# A nanobody against a UspA domain

The target was a UspA domain-containing protein from Actinomycetes, a member of the universal stress protein family. The sequence used may represent a single domain.

Target sequence: MTVVLAYAPGELGTAATRAAARAAVLLGTGVVVVNTTRGDRLVDPRWADHDQLVEVGTILEEAGVEHEVRHLQSSALPAEVVLGVAAEVDADLVVVGVRHRTPVGKLVLGSTAQQILLGAACPVLAVKPPAR

Starting nanobody (VHH): EVQLVESGGGLVQPGGSLTLSCAASGFTISESDMAWYRQAPGKKRELVAYIVDEDNAAYMKSVKGRFTISRDNAKNSVYLQMNSLRAEDTAVYYCAAVPDDSLKAYWGQGTLVTVSS

Modelled complex:
């Protein structure tokens, strides 16, 4: 049993990490953290640095949750990398950060989150940053 | 003391509907992750639905579009609305929570749902 976290640095990534930690506690399992970039870019702000991955580890350790980091360069789209890992580890849940609602309350999904929701064989939890 | 008490299970015909309730005490559900699990005889326990907040819920594929998890903060309760029930939905349904301030999982005792002609 495993929770897969689709991680990118920033406010959404931190919220998704905390949500993955709580889900892992509830499910009694660990977290596989997936952070990926396409190898055709010189700079990708979604590619985590060492300190950002340490922060992720700290959040999970404080919750008592074991974790593994998959820090992957791939020509595949980010959603394909996440879904590939989820299939490999037979994930019970995929957690992904989503931004926020439009002024009328509709949830805005980026292309990666939408592709994960459409392609996953397991439940997908789409997490927004907390209002507080 | 944290407690979760499920209710609303029973016998229902295929195609029918049922609403499960989970009353929480000892913590405030508005700041908690909540979930419904089920376990049929001889089968593994499976995650049916997971909710973080009013609009962030995940469902297993076989129930998506038929089941809805929701919460009522005023009643400190979480619900599972089950529509278009099928025989394979027959199971004991369990409510579970991770209260925000504890990072510890709590489970209820379960309520039996039987879908049979």
């Amino acid at each position: 049993m495993t929770v897969v976290l689709a991680y990118a640095p920033g406010e959404l990534g931190t919220a998704a990490t905390r949500a993955a930690a709580r889900a892992a506690v509830l499910l009694g399992t660990g977290v596989v953290v997936v952070n990926t970039t396409r190898g055709d870019r010189l700079v990708d702000p979604r590619w985590a640095d060492h300190d950002q991955l340490v922060e992720v580890g700290t959040i999970l350790e404080e919750a008592g949750v074991e974790h593994e980091v998959r820090h992957l360069q791939s020509s595949a789209l980010p959603a394909e990398v996440v879904l590939g890992v989820a299939a490999e580890v037979d994930a019970d849940l995929v957690v992904v950060g989503v931004r926020h609602r439009t002024p009328v309350g509709k949830l805005v999904l980026g292309s990666t989150a939408q592709q994960i929701l459409l392609g996953a064989a397991c439940p997908v939890l789409a997490v927004k940053p907390p209002a507080r | 003391e944290v407690q979760l008490v499920e209710s609303g299970g029973g016998l229902v015909q295929p195609g029918g509907s049922l609403t499960l309730s989970c009353a929480a005490s000892g913590f405030t559900i508005s700041e908690s992750d909540m979930a419904w699990y089920r376990q049929a005889p001889g089968k593994k326990r499976e995650l049916v639905a997971y909710i973080v907040d009013e609009d962030n819920a995940a469902y297993m594929k076989s129930v998506k579009g038929r089941f809805t998890i929701s919460r009522d903060n005023a009643k400190n309760s979480v619900y599972l609305q089950m529509n278009s029930l099928r025989a394979e939905d027959t199971a004991v349904y369990y409510c579970a929570a991770v209260p925000d301030d504890s990072l510890k999982a709590y489970w209820g005792q379960g309520t039996l749902v039987t879908v049979s002609s």

The site combined a helix, bearing Arg22, Ala23, Val25, Leu26 and Leu27, with a nonpolar strand running from Pro123 to Val127 and followed by Lys128. In the starting complex, several nanobody side chains surrounded target Leu26, while nanobody Asp33 formed a salt bridge with target Arg22.

All structures and binding outcomes described here came from computational prediction, not experiment. Each mutant was compared with the baseline, the best design up to that point. Residues are numbered sequentially along each chain rather than by an antibody convention, and every change was in the nanobody.

## Lys104Met

Lys104 in CDR3, which only grazed target Val25, became methionine. Predicted affinity fell sharply, and no reliable binding pose emerged. So marginal a contact did not explain the loss.

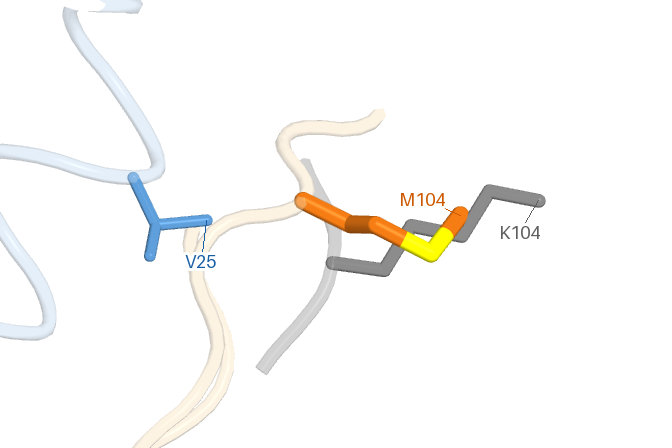
Lys104Met laid onto the baseline pose near target Val25, with the old side chain gray, the new one orange and the target blue. Here and below, any dashes link polar atoms that lie close in one sampled model; only those that persist from model to model count as bonds in the text.

## Asp55Trp

Tryptophan replaced Asp55, a CDR2 residue salt-bridged to target Arg101. There was a large fall in predicted affinity. The complex became uncertain, plausibly because a bulky neutral ring had displaced one half of a charge pair.

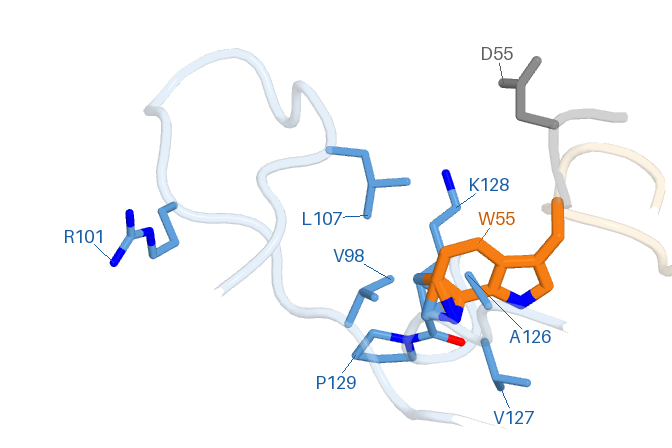
Asp55Trp with target residues including Arg101, Leu107 and Lys128.

## Asp55Glu, Asn56Arg and Ala97Ile

This mutant lengthened Asp55, the partner of target Arg101, to glutamate. It also put arginine at Asn56, which brushed target residues 125–128, and isoleucine at CDR3 Ala97, which brushed target Leu26. Predicted affinity fell steeply, leaving no dependable pose. Arginine may have been repelled by target Lys128, but the three effects could not be separated.

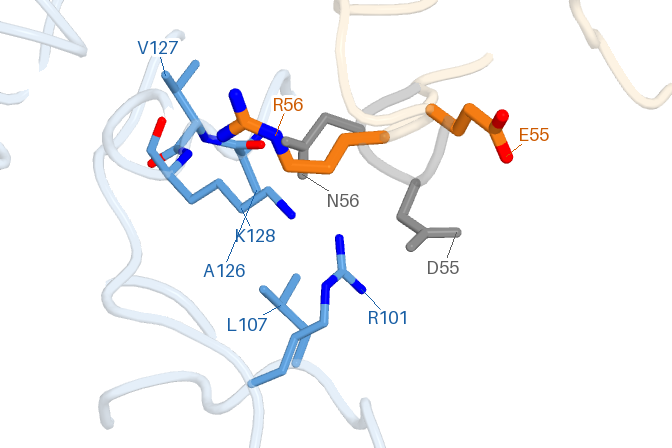
Asn56Arg and Asp55Glu superimposed on the baseline pose, with target Arg101 and Lys128.

## Asn56Phe

Asn56 in CDR2, lightly touching the end of the target strand, was changed alone to phenylalanine. Predicted affinity fell far below the baseline. The nanobody could not be placed with confidence, suggesting that the ring fitted poorly where a small polar group had been.

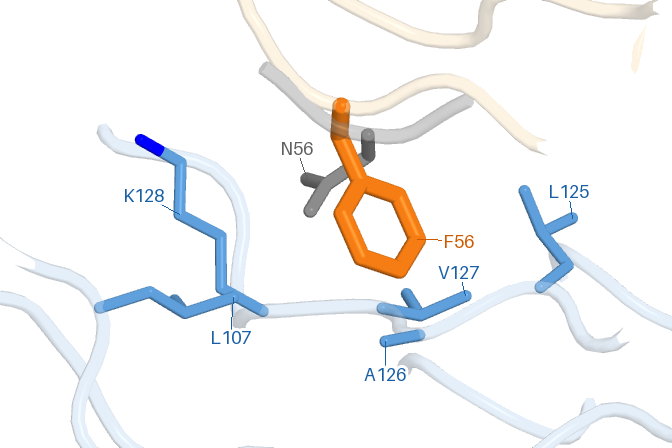
Asn56Phe overlaid on the baseline pose beside target Leu107 and Leu125 to Lys128.

## Leu103Ile

CDR3 Leu103, which rested against target Ala63, was exchanged for its isomer isoleucine. The result was a steep fall in predicted affinity, with no trustworthy pose. Isoleucine branches closer to the backbone, which may have disturbed the loop's shape.

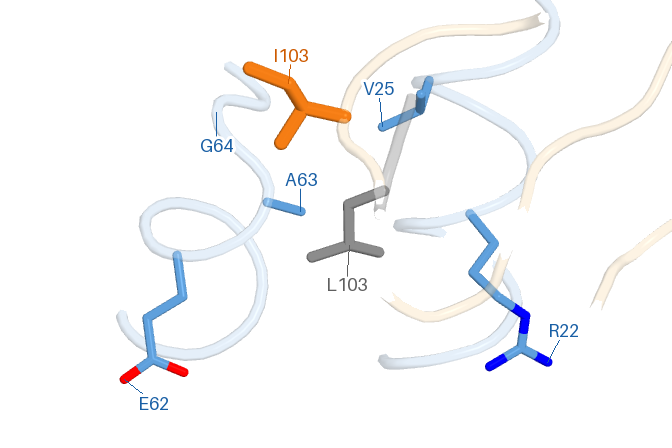
Leu103Ile placed on the baseline pose, with target Arg22, Val25 and Ala63.

## Val52Thr, Tyr59Ala and Asp100Ile

In CDR2, Val52 lay against target Leu125 and Tyr59 grazed target Pro123; in CDR3, Asp100 just reached target Arg22. When they became threonine, alanine and isoleucine, predicted affinity fell greatly. No clear interface remained. Losing the large tyrosine might have loosened the nanobody's own packing, although this was not tested alone.

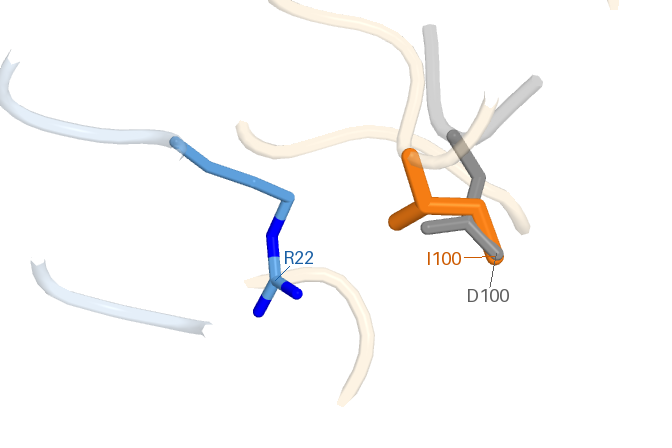
Asp100Ile superimposed on the baseline pose near target Arg22.

## Val52Glu

Glutamate was substituted for Val52 at its contact with target Leu125. Predicted affinity fell heavily, and the binding mode was unresolved. A likely reason was the cost of stripping water from a charge to set it against leucine.

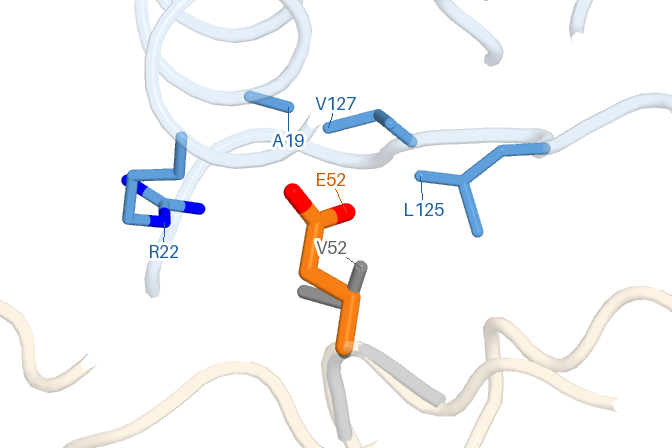
Val52Glu overlaid on the baseline pose, with target Arg22, Leu125 and Val127.

## Ala57Thr

Ala57 in CDR2, in light contact with target Val124 and Leu125, became threonine. Predicted affinity rose, and this mutant became the baseline. Thr57 merely brushed target Val124, so contacts did not account for the gain. Threonine's preference for extended backbone may have steadied the segment.

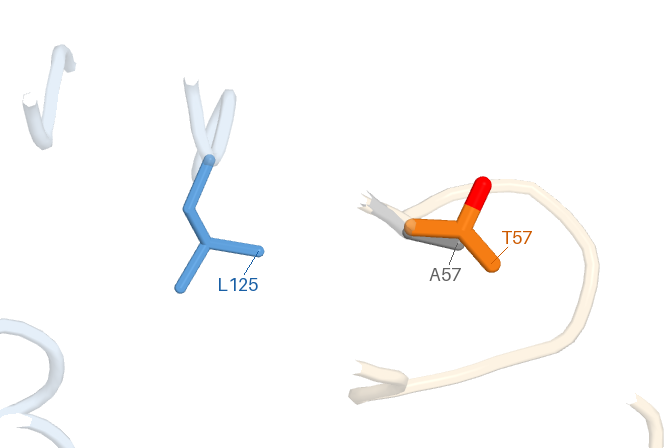
Ala57Thr beside target Leu125.

## Asn56Asp

With Thr57 in place, Asn56 still skimmed target residues 125–128, and it was changed to aspartate. Predicted affinity fell sharply, with no convincing pose. The contacts offered no explanation, since aspartate was similar in size and target Lys128 was a potential charge partner.

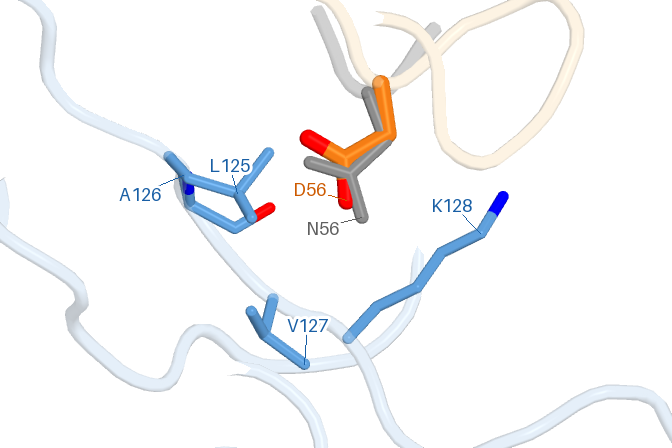
Asn56Asp laid onto the baseline pose alongside target Leu125 to Lys128.

## Asn56Phe in the Thr57 background

Phenylalanine again replaced Asn56 at its glancing contact with the target strand, now next to Thr57. A large fall in predicted affinity followed. The pose was again uncertain, consistent with a poor fit for the ring in either background.

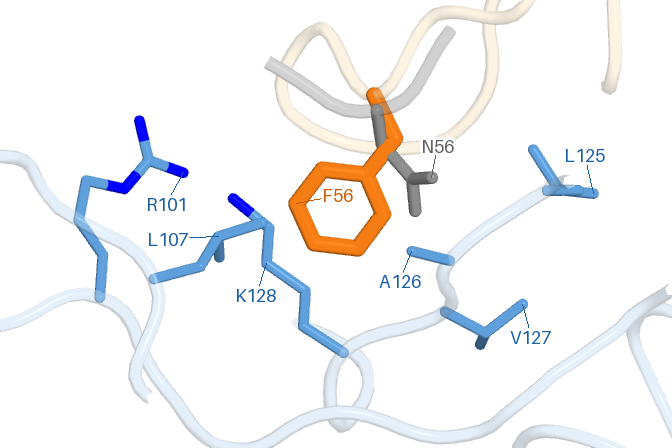
Asn56Phe placed on the baseline pose, with target Arg101, Leu107 and Leu125 to Lys128.

## Leu103Met

Leu103, lying against target Ala63, was changed to methionine. Predicted affinity rose, and the change was kept alongside Thr57. Met103 retained that contact and also reached target Ala21, Arg22 and Val25. Its flexible, unbranched chain probably followed the helix surface better than leucine or isoleucine could.

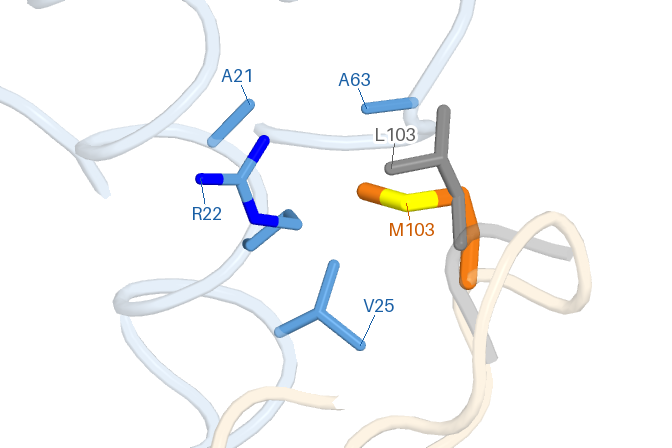
Leu103Met with target Ala21, Arg22, Val25 and Ala63.

## Asp55Trp, Asn56Tyr and Ala58Asp

In this baseline, Asp55 only grazed target Ala126 and Lys128, Asn56 hydrogen-bonded to the backbone of that lysine, and Ala58 sat against target Pro123, Val124 and Leu125. On their replacement by tryptophan, tyrosine and aspartate, predicted affinity fell steeply. No reliable complex was obtained. Either large ring, or the charge facing the nonpolar strand, could have been responsible.

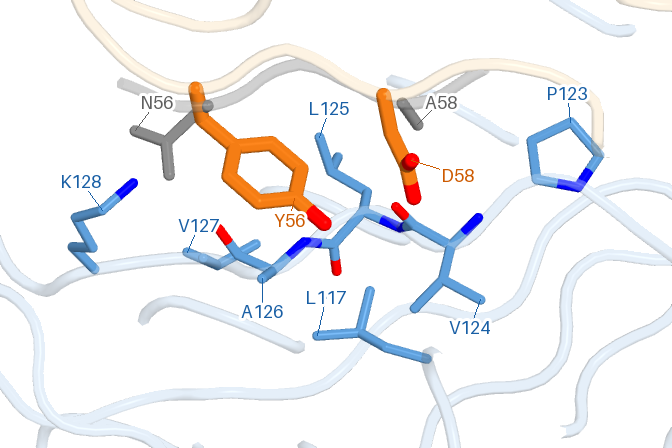
Ala58Asp and Asn56Tyr overlaid on the baseline pose along target Pro123 to Lys128.

## Asp100Val

Valine replaced Asp100, which by now had no consistent contact with the target. A rise in predicted affinity made this the new baseline. Val100 only brushed target Arg22. Elsewhere, framework Arg45 gained a contact with target Met1 and a hydrogen bond to the backbone of target Leu27, while Met103 left target Ala63. The benefit may therefore have come from a shift in how the nanobody sat.

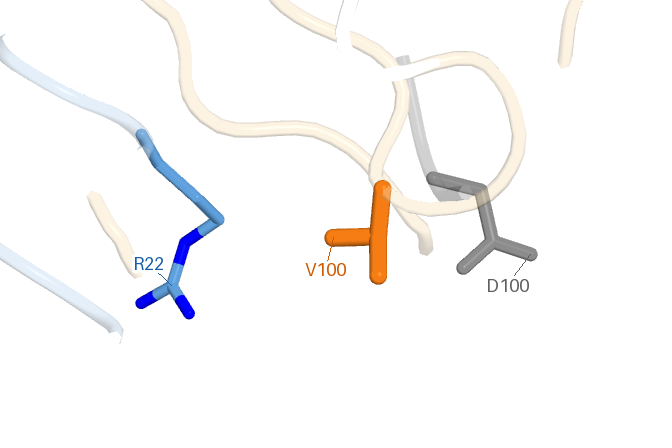
Asp100Val near target Arg22.

## Val52Thr, Asp53Phe and Asn56Asp

Threonine replaced Val52, which touched target Leu125; phenylalanine replaced Asp53, which had no steady partner; and aspartate replaced Asn56, which bonded to the backbone of target Lys128. Predicted affinity rose, and all three CDR2 changes were carried forward.

Thr52 stayed against target Leu125, Phe53 lay on target Arg22, and Asp56 formed a salt bridge with target Lys128. Threonine preserves valine's shape, and aromatic rings pair well with arginine, but no single change could be credited. Asn56Asp had been strongly unfavorable on its own, so its effect apparently depended on the surrounding sequence.

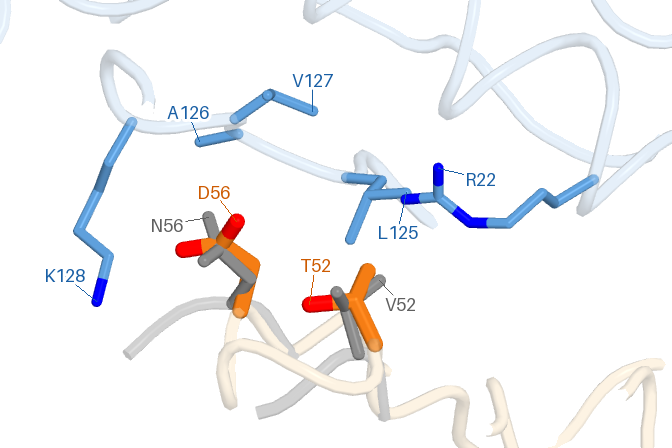
Asn56Asp and Val52Thr with target Arg22, Leu125 and Lys128.

## Asp56Asn

Asp56, salt-bridged to target Lys128, was returned to asparagine. Predicted affinity was essentially unchanged, and the baseline kept aspartate. Asn56 made only light contact with target residues 125–128. The salt bridge thus seemed to add little, pointing to Thr52, Phe53 or both as the source of the preceding gain.

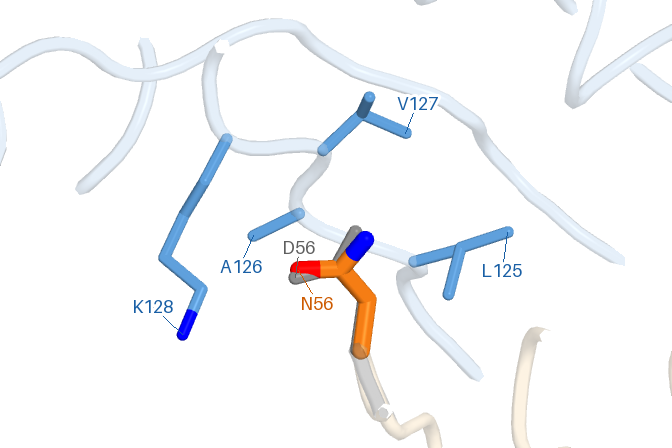
Asp56Asn alongside target Leu125 to Lys128.

## The final design

The best design carried Val52Thr, Asp53Phe, Asn56Asp, Ala57Thr, Asp100Val and Leu103Met. Its predicted affinity was far above that of the starting nanobody, and its interface was modelled with confidence.

Final sequence: EVQLVESGGGLVQPGGSLTLSCAASGFTISESDMAWYRQAPGKKRELVAYITFEDDTAYMKSVKGRFTISRDNAKNSVYLQMNSLRAEDTAVYYCAAVPVDSMKAYWGQGTLVTVSS

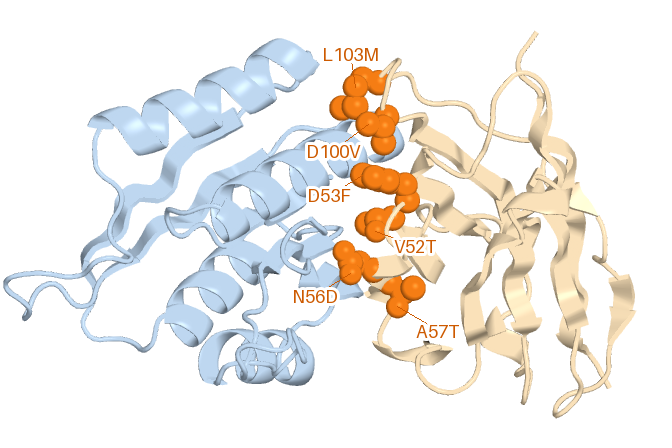
The final complex, with the target pale blue, the nanobody pale orange and the changed side chains as orange spheres.

## What the target wanted from a binder

The predictions favored nonpolar cover for both helix and strand. Nanobody Ala35, Tyr37, Tyr50, Ala96, Val98 and Ala105 enclosed target Leu26, while nanobody Leu47, Tyr50, Thr52, Ala58 and Met60 covered target Pro123 to Leu125. Polar anchors came from Asp33, paired with target Arg22, and from Arg45 and Tyr50, bonded to the target backbone. Most of these positions were never varied.

Among those that were, the predictions favored threonine at 57, valine at 100 and flexible methionine at 103, together with a small uncharged residue at 52 and an aromatic neighbor at 53. Position 56 suited asparagine, and accepted aspartate only in the final background. Changes to avoid were a negative charge at 52, bulky rings at 55 or 56, isoleucine at 103, methionine at 104 and, less certainly, a charge at 58.